# Fitting an antibody to an arginine-rich site

How does a binder grip a surface that is both highly charged and partly greasy? This site, on a plasmid stabilization protein from the Microgenomates group, sets arginine-rich strands beside a loop of mixed hydrophobic and charged residues. Covering the nonpolar groups is favorable, but any charge buried with them needs a partner to replace the water it loses.

Target sequence: MYKILYSTRAAKSLKKIPKQNQIKIKTKIELLSKNPRVLGTIKLVDYPVARFRNRVGNYRILFDTDETSKSLDILDIRKRDESTYK

Starting antibody Fv: VH: EVQLVQSGAEVKKPGASVKVSCKASGYSLDDYSHHWVRQAPGQGLEWIGGIITDLDFTKYRQKFQGRVTMTADTSTSTVYMELSSLRSEDTAVYYCARRSEYDPSGNTVTGLDVWGQGTLVTVSS VL: DVQVTQSPSSLSASVGDRVTITCRSSQSLKDSDGDTYFSWYLHKPGKAPQLLIYEVSNRASGVPDRFSGSGSGTDFTLTISSLQPEDFATYYCMQANPYPYTFGQGTKVEIK

Predicted structure:
């Protein structure tokens, strides 16, 4: 449905991730390309990286949608820090 | 049961700091953003700032920038707000609230749907 | 910052009355995805605020259908079709995009 596009940052991040987890992340991205608003997608207000986030295990897929080009733009893929006390 | 439970009332002197806790139960902190809202006596509601624990992101209202810090501890399901350099104008009831990020039907609920009971902070000399 | 002007600041009404509260924002609140994050809250002394309406017109879980929200762009309305005894409270609107979140100044609804 949506064409999947990766930013340079997202592509580099994905390459560093273990292969087993890359497969799971790519599977979730395929689901998002069919419906970006699937369960687990949240919209981020004024977040500088992306408008939307979804999750795969400890990873966060940060993305936008562009309705003009009908693209799913993967902007970053981040591993959750297990300690969140700051 | 979904709830937010805040720490008890505080009395502080001008120039001190206060740290208010807000313990979540019935859900994961990573699924919601958490926000702090206060009400001074005779005044309306005022948003202070918010935290997206999942992304390690905070945003503060400009007037509090530099004196407020919001943190979270996912191991205890607790969010915190620390306000420093207290003045009499900071006397208020402080609420934590979550922004609903999930709807069982798949829609995002964007209101502050669950609130803590409030914490009275009194700043007096 | 987006300013949100709420009116009236107070009103007196009887049980069964239709009550209308309005908010106006200093700029359009419709974002680039077509979403409008505008919500209404009920607040009684000694209690936490309670969400009534989110995204302009959606009732929160457990909120009676006498509460309805409407509006678009800069103008928003909360309507209580038939005021009940438990509805005497202060009502606030809030916008939640862009940061910072901003509230209207409140409307106190009192028994006549």
């Amino acid at each position: 449905m949506y064409k999947i596009l990766y930013s340079t940052r997202a592509a580099k991040s994905l390459k560093k991730i273990p292969k087993q987890n890359q497969i799971k992340i790519k599977t979730k991205i395929e689901l998002l390309s069919k419906n970006p608003r699937v369960l687990g997608t949240i919209k981020l207000v004024d977040y500088p990286v992306a408008r939307f986030r979804n999750r795969v295990g400890n990873y966060r897929i940060l993305f936008d949608t562009d309705e003009t080009s009908k693209s799913l733009d993967i902007l970053d893929i981040r591993k959750r820090d297990e300690s969140t006390y700051k | 049961e979904v709830q937010l439970v805040q720490s008890g009332a505080e009395v502080k002197k001008p120039g001190a700091s206060v740290k208010v806790s807000c313990k979540a139960s019935g859900y994961s902190l990573d699924d919601y953003s958490h926000h702090w809202v206060r009400q001074a006596p005779g005044q309306g509601l005022e948003w202070i700032g918010g935290i997206i624990t999942d992304l390690d992101f905070t945003k503060y209202r400009q007037k509090f920038q530099g004196r407020v810090t919001m943190t979270a501890d996912t191991s205890t399901s607790t969010v915190y707000m620390e306000l420093s350099s207290l003045r009499s104008e900071d006397t208020a009831v402080y609420y934590c609230a979550r922004r609903s990020e999930y709807d069982p039907s798949g829609n995002t609920v964007t209101g502050l749907d669950v609130w803590g009971q409030g914490t009275l902070v009194t700043v007096s000399s | 910052d987006v300013q949100v002007t709420q009116s009236p600041s107070s009103l007196s009404a009887s049980v069964g009355d239709r009550v209308t509260i309005t908010c106006r924002s200093s700029q359009s609140l419709k974002d680039s995805d077509g979403d409008t994050y505008f919500s209404w809250y009920l607040h009684k002394p000694g209690k936490a605020p309670q969400l009534l309406i989110y995204e302009v017109s959606n009732r929160a879980s457990g909120v009676p259908d006498r509460f309805s929200g409407s509006g678009s762009g800069t103008d928003f309305t909360l309507t209580i079709s038939s005021l009940q005894p438990e509805d005497f409270a202060t009502y606030y609107c809030m916008q939640a995009n862009p940061y910072p979140y901003t509230f209207g100044q409140g409307t106190k609804v009192e028994i006549k």

All structures and binding effects here are computational estimates that experiments would have to confirm. Numbering is sequential along each chain. Binder residues carry the label VH or VL, and unlabelled residues belong to the target.

At the start, VH aspartates face Arg53, Arg55, Arg60 and Arg80, while VL aspartates gather around Lys43. VH Leu55 and VH Phe57 cover a nonpolar patch around Tyr47. Each variant is built from and compared with the reference, meaning the best design so far.

## 1. VH R99E

VH Arg99, in CDR-H3, only grazes Val45. Swapping it for glutamate is expected to hurt binding severely, and the starting design remains the reference. The variant cannot be placed reliably on the target. One possible reason is that the reversed charge is unwelcome near Asp46.

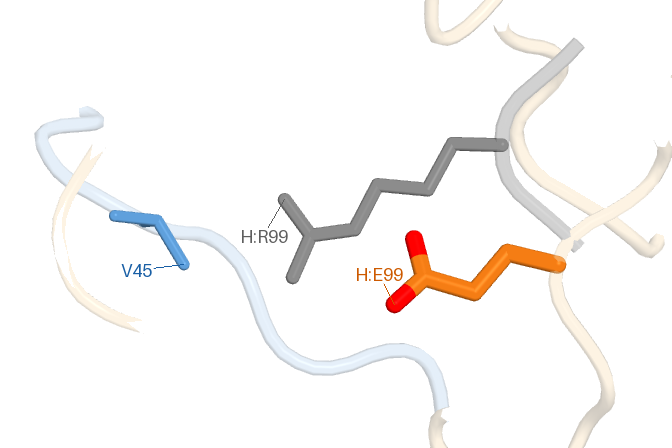
VH R99E beside target Val45, with the old side chain gray, the new one orange and the target blue. Here and below, any dashes link polar atoms that lie close in one sampled model; only those that persist from model to model count as bonds in the text.

## 2. VH Y102I

VH Tyr102, also in CDR-H3, rests against Leu39. With isoleucine here the design is a better predicted binder and becomes the reference. VH Ile102 lies against Lys43, and their backbones share a hydrogen bond. A compact, beta-branched side chain may help the two loops settle together.

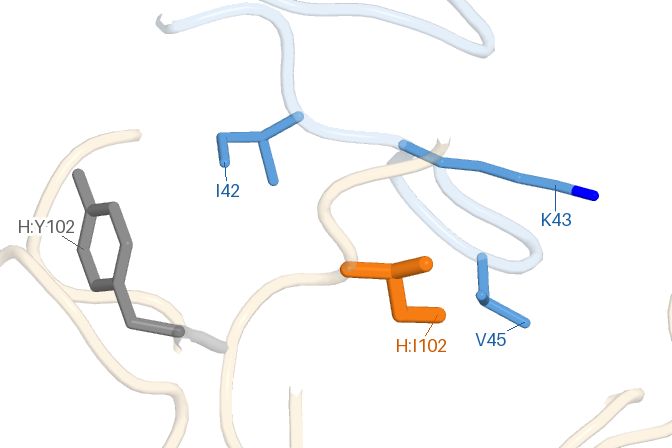
VH Y102I, with the old binder laid onto the new pose, near target Ile42, Lys43 and Val45.

## 3. VH T53P, E101W and N107S

VH Thr53 in CDR-H2 has a backbone hydrogen bond with Arg80. In CDR-H3, VH Glu101 touches Ile42 and pairs with Arg53, while VH Asn107 has no lasting target contact. The predicted effect of the three swaps is positive, and all are carried forward.

VH Trp101 covers Ile42 and Leu44 and hydrogen-bonds to Asp46, VH Pro53 brushes Arg80, and VH Ser107 stays unengaged. The pose shifts, bringing VH Ser33 to Asp46 and VH Ile52 against Asp46 and Tyr47. Meanwhile VL Asn97 leaves Val45, and VL Tyr99 loses a backbone hydrogen bond with Asp46. Tryptophan's broad ring and polar NH plausibly suit this mixed loop, but no single swap can take the credit.

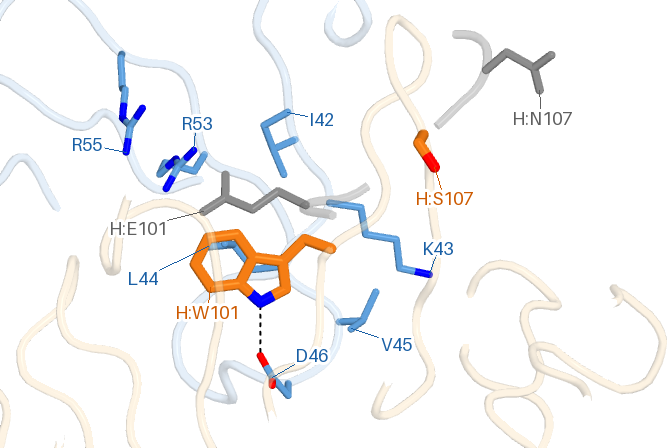
VH E101W and N107S, shown with target Ile42 through Asp46, Arg53 and Arg55.

## 4. VH I102W

VH Ile102 now touches Val45 as well as Lys43. Tryptophan in its place gives a poorer predicted binder, so isoleucine stays. The ring reaches Arg37 and the backbone bond to Lys43 survives, but the Val45 contact goes. VL Tyr37 also loses its hydrogen bond to Lys43, and VH Asp103 leaves Ile42, suggesting that the extra bulk disturbs its neighbors.

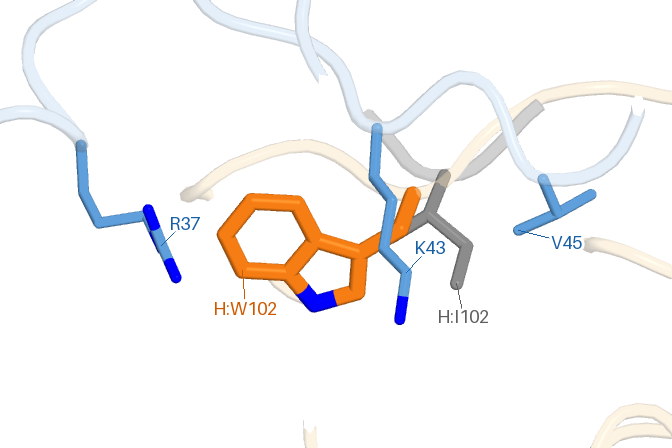
VH I102W among target Arg37, Lys43 and Val45.

## 5. VH D113G

VH Asp113, toward the end of CDR-H3, makes no persistent contact with the target. The swap to glycine is expected to help, and it joins the reference. Glycine makes none either, so contacts do not explain the gain. An indirect effect on loop shape or charge is possible.

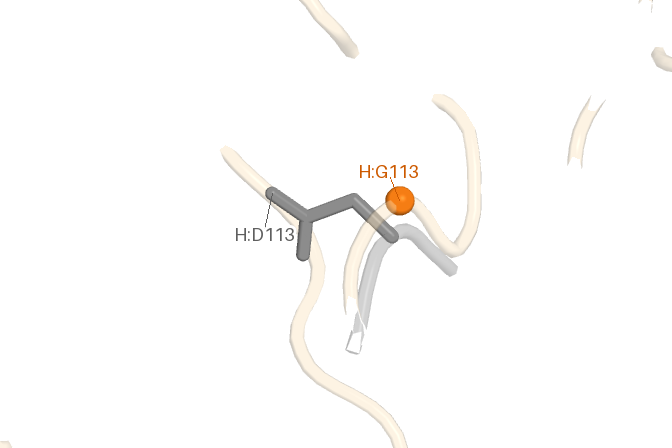
VH D113G, with no target residue close enough to draw.

## 6. VH S33K and D103I

VH Ser33 in CDR-H1 hydrogen-bonds to Asp46, and VH Asp103 in CDR-H3 leans on Ile42. Together these swaps have a strongly negative predicted effect, and neither is kept.

VH Lys33 bonds to the backbone of Leu44 and Val45 instead of pairing with Asp46, while VH Ile103 only skims Thr41 and Ile42. Both VH His35 and VH Ile52 lose hold of Asp46. Lysine may be too long for this spot, though either swap could be responsible.

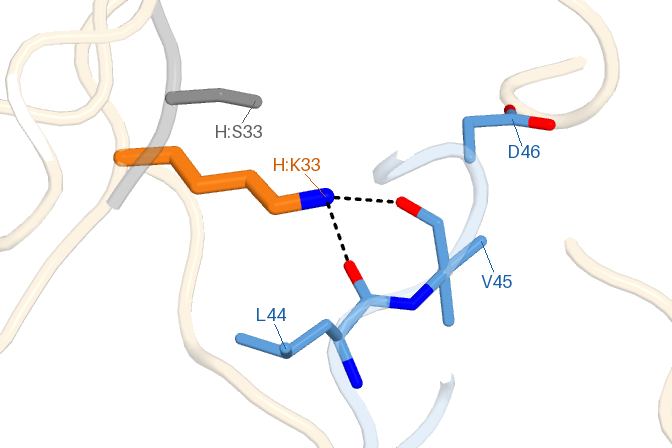
VH S33K beside target Leu44, Val45 and Asp46.

## 7. VH D103L

Here VH Asp103, lying against Ile42, changes alone to leucine. The variant is a much poorer predicted binder and is dropped. Leucine still meets Ile42, so the contacts leave the loss unexplained. Perhaps the aspartate supports the loop's shape or complements the target's positive charge.

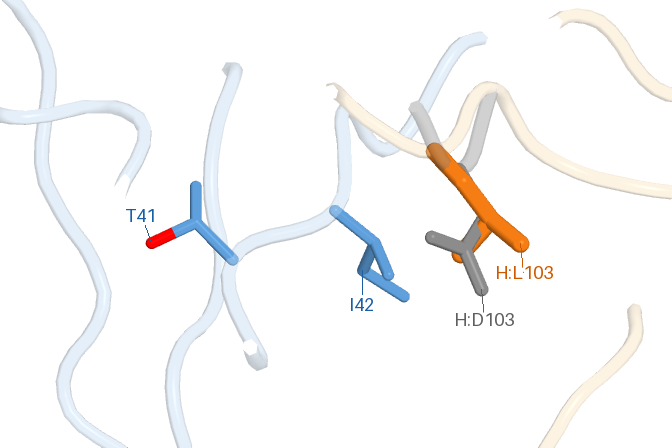
VH D103L next to target Thr41 and Ile42.

## 8. VH S33M

Methionine replaces VH Ser33, a hydrogen-bond partner of Asp46. This is expected to hurt badly, and serine is retained. Methionine makes only glancing contact with Val45. Again VH His35 and VH Ile52 part from Asp46, and VH Asp30 loses its backbone hydrogen bond with Arg53. Similar damage with charged and neutral long side chains suggests that the position needs something small and polar.

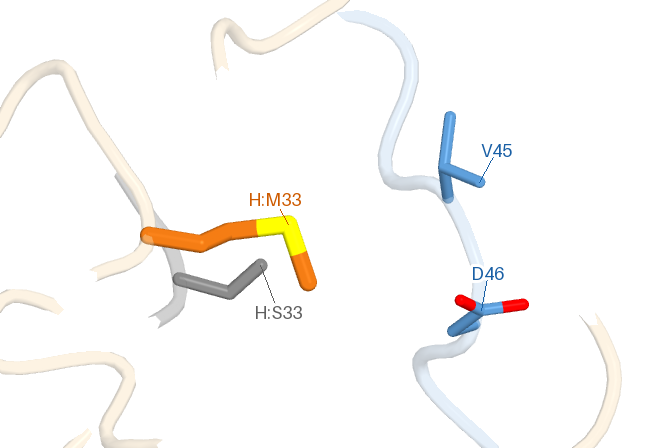
VH S33M near target Val45 and Asp46.

## 9. VH D31Y

VH Asp31 in CDR-H1 forms a salt bridge with Arg55. With tyrosine, the predicted effect is sharply negative, leaving the reference unchanged. The new side chain contacts Ile42 and Arg55 and hydrogen-bonds to the latter, while VH Asp103 loses Ile42. These additions apparently cannot make up for a charge pair.

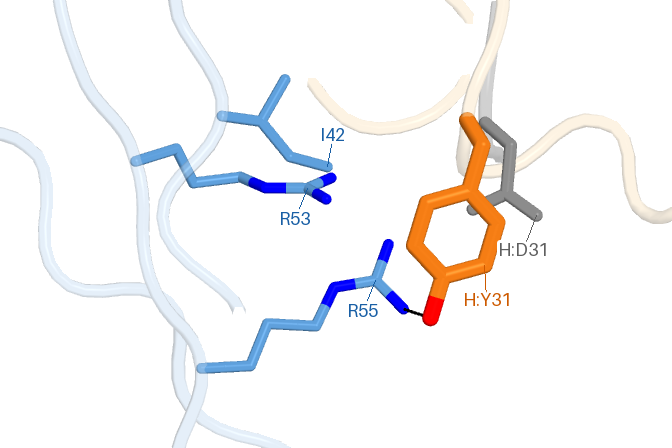
VH D31Y with target Ile42, Arg53 and Arg55.

## 10. VH I102Y and VL D35Q

VH Ile102 sits against Lys43 and Val45, and VL Asp35 in CDR-L1 forms a salt bridge with that same lysine. Restoring tyrosine while introducing glutamine makes a far poorer predicted binder, and both swaps are discarded.

VH Tyr102 keeps the backbone bond to Lys43 but misses Val45, and VL Gln35 scarcely reaches the lysine. Either loss could matter, and this pair cannot separate them.

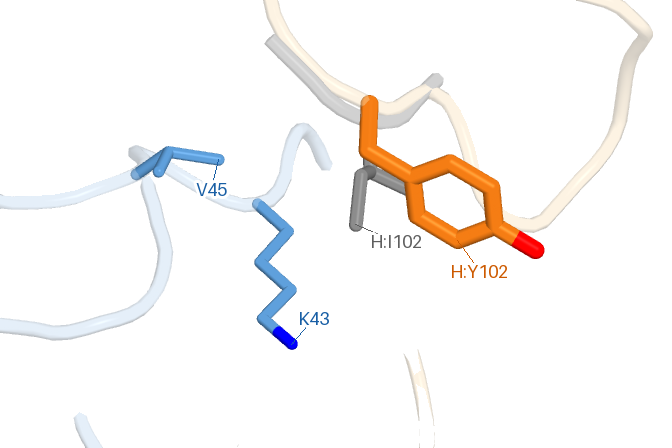
VH I102Y beside target Lys43 and Val45.

## 11. VH F57R and W101L

VH Phe57 in CDR-H2 lies over Tyr47 and Pro48, while VH Trp101 covers Ile42 and Leu44 and bonds to Asp46. Replacing both is expected to hurt greatly, so the reference stands. No dependable pose emerges. Removing aromatic cover from both parts of the target loop is a likely cause, but each swap's share is unknown.

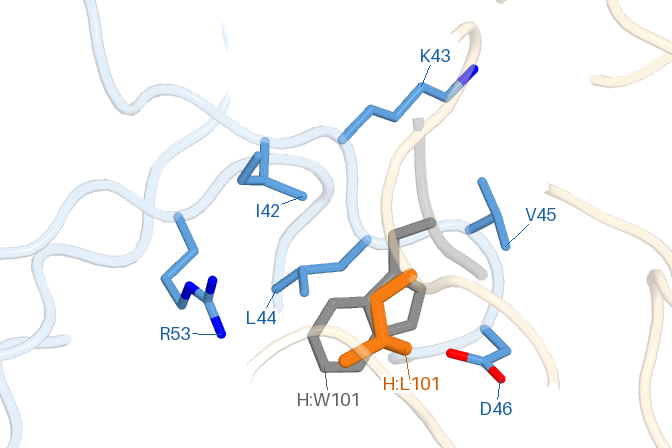
VH W101L, with the variant laid onto the earlier pose, near target Ile42 through Asp46 and Arg53.

## 12. VH D31E

This swap lengthens VH Asp31, the partner of Arg55, by one methylene group. Predicted binding is essentially unchanged, and aspartate stays. Glutamate pairs with Arg53 as well as Arg55, yet brings no clear gain. Set beside the tyrosine variant, this suggests that charge matters more here than exact reach.

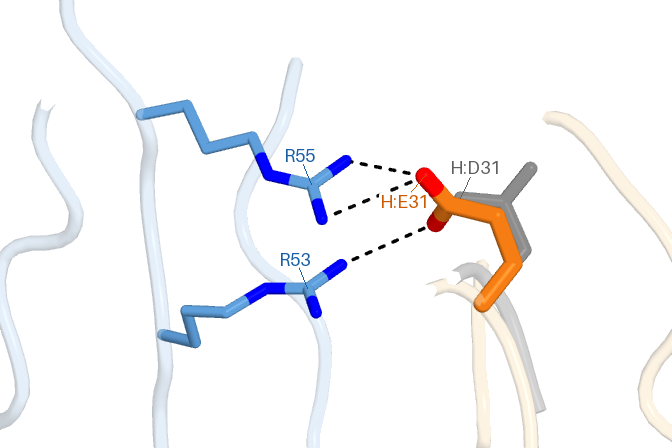
VH D31E facing target Arg53 and Arg55.

## 13. VH T108S and VL D35N

VH Thr108 in CDR-H3 has no stable target contact, and VL Asp35 pairs with Lys43. The double swap yields a better predicted binder, which becomes the reference.

VL Asn35 holds Lys43 through a hydrogen bond, VH Ser108 remains out of contact, and VH Asp54 and VH Leu55 settle against Arg60. With VL Asp31 and VL Asp33 already balancing the lysine's charge, a short neutral partner may suffice. The gain could still come from either swap.

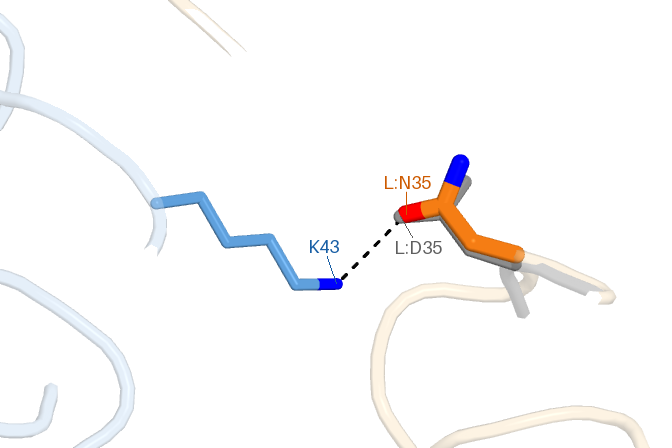
VL D35N beside target Lys43.

## 14. VL Y37L

VL Tyr37 in CDR-L1 hydrogen-bonds to Lys43 and touches Val45. The predicted effect of leucine is heavily negative, so it is not kept. Leucine preserves the Val45 contact but has no hydroxyl for the lysine. VH Ser33 and VH His35 also lose their bonds to Asp46, hinting that the tyrosine helps align the target loop across both chains.

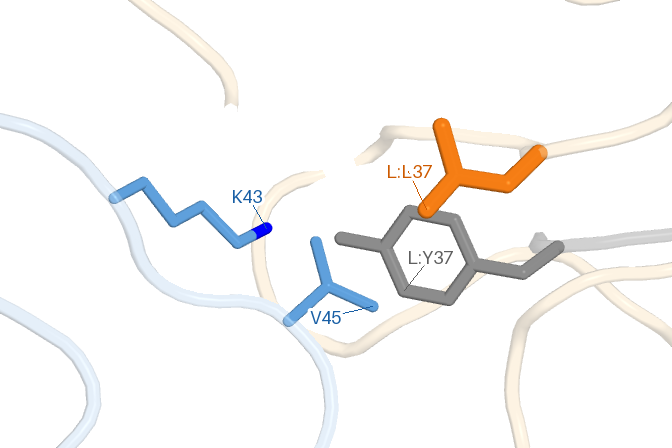
VL Y37L with target Lys43 and Val45.

## 15. VH I102S and VL D33N

VH Ile102 contacts Lys43 and Val45, while VL Asp33 in CDR-L1 forms salt bridges with Lys43 and Arg51. These swaps together are expected to hurt severely and are set aside.

VH Ser102 holds Lys43 but not Val45, and VL Asn33 engages only Arg51. VL Asp31, VL Asn35 and VL Tyr37 all lose their bonds to Lys43. That unravelling probably contributes, though it cannot be assigned to one swap.

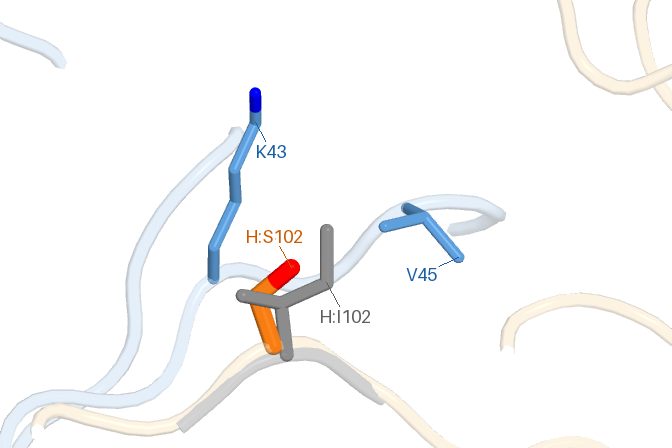
VH I102S near target Lys43 and Val45.

## 16. VH I52Y

VH Ile52 in CDR-H2 nestles against Asp46 and Tyr47. Tyrosine here makes a much poorer predicted binder, and isoleucine remains. The larger residue hardly meets Asp46, and the bonds from VH Ser33 and VH His35 to that aspartate vanish. The ring probably does not fit the available space.

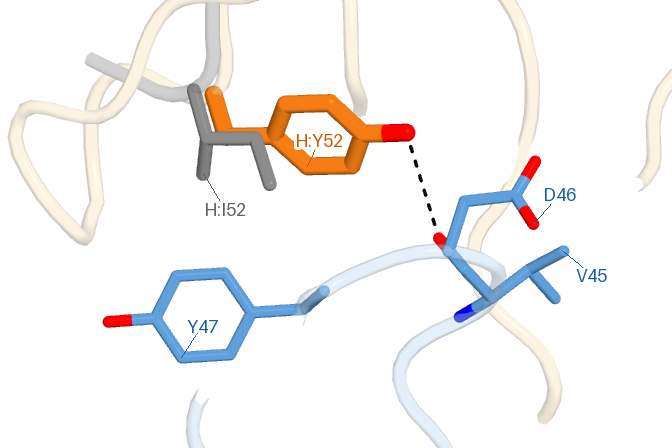
VH I52Y alongside target Val45, Asp46 and Tyr47.

## 17. VH I102A

Alanine trims VH Ile102, which touches Lys43 and Val45, to a methyl side chain. The predicted effect is strongly negative, and the reference holds. Contact with Lys43 persists, backbone bond included, but the Val45 contact is lost, as is the salt bridge from VH Arg99 to Asp46. The backbone bond alone seems insufficient without a side chain that fills the space beside it.

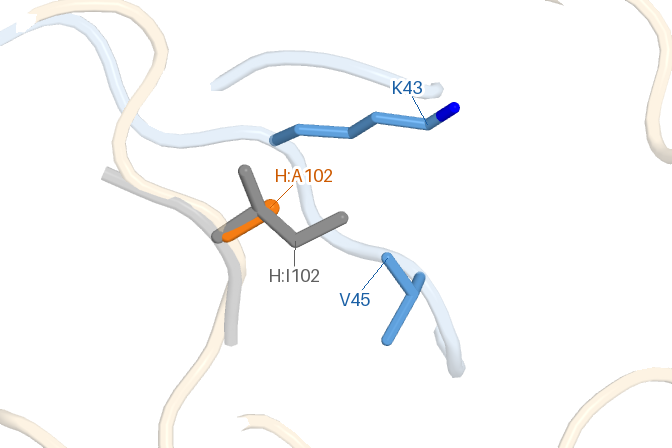
VH I102A next to target Lys43 and Val45.

## The resulting design

The best design overall is variant 13, a far better predicted binder than the start, with a confidently modelled interface. It carries VH T53P, E101W, Y102I, N107S, T108S and D113G, together with VL D35N.

Final sequence: VH: EVQLVQSGAEVKKPGASVKVSCKASGYSLDDYSHHWVRQAPGQGLEWIGGIIPDLDFTKYRQKFQGRVTMTADTSTSTVYMELSSLRSEDTAVYYCARRSWIDPSGSSVTGLGVWGQGTLVTVSS VL: DVQVTQSPSSLSASVGDRVTITCRSSQSLKDSDGNTYFSWYLHKPGKAPQLLIYEVSNRASGVPDRFSGSGSGTDFTLTISSLQPEDFATYYCMQANPYPYTFGQGTKVEIK

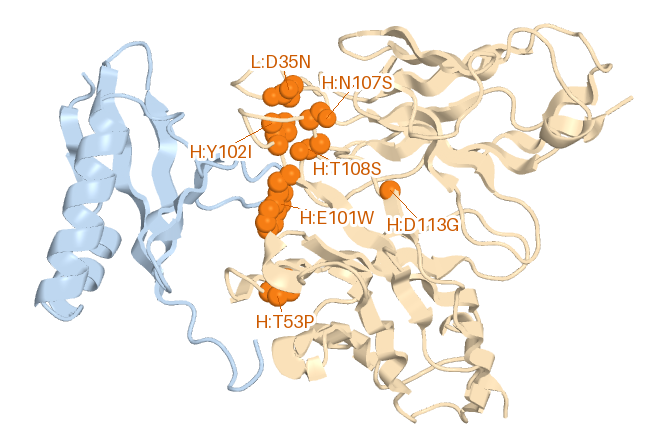
The whole final complex, with the target pale blue, the binder pale orange and side chains that differ from the start as orange spheres.

## What this target wants

The predictions favor a close fit to the target loop from Ile42 to Pro48. Isoleucine does best at VH 102, where it alone among the residues tried reaches Val45 while bonding to the Lys43 backbone. VH Trp101 and VH Phe57 supply aromatic cover, although neither is tested alone. Around Asp46, the favored arrangement is a small polar VH Ser33, a compact VH Ile52, a hydrogen-bonding VH His35 and a positive VH Arg99.

The target's basic residues are best met by acids and hydrogen-bond acceptors. VH Asp30, VH Asp54, VH Asp56 and either acid at VH 31 face the arginines, with VH Leu55 covering the adjacent nonpolar patch. VL Asp31, VL Asp33, VL Asn35 and VL Tyr37 surround Lys43.

The predictions argue against long or bulky residues at VH 33 and VH 52, much larger or smaller ones at VH 102, and charge reversal at VH 99. They also disfavor trading VH Asp31, VH Asp103 or VL Tyr37 for greasier side chains, even where a hydrophobic target residue lies within reach.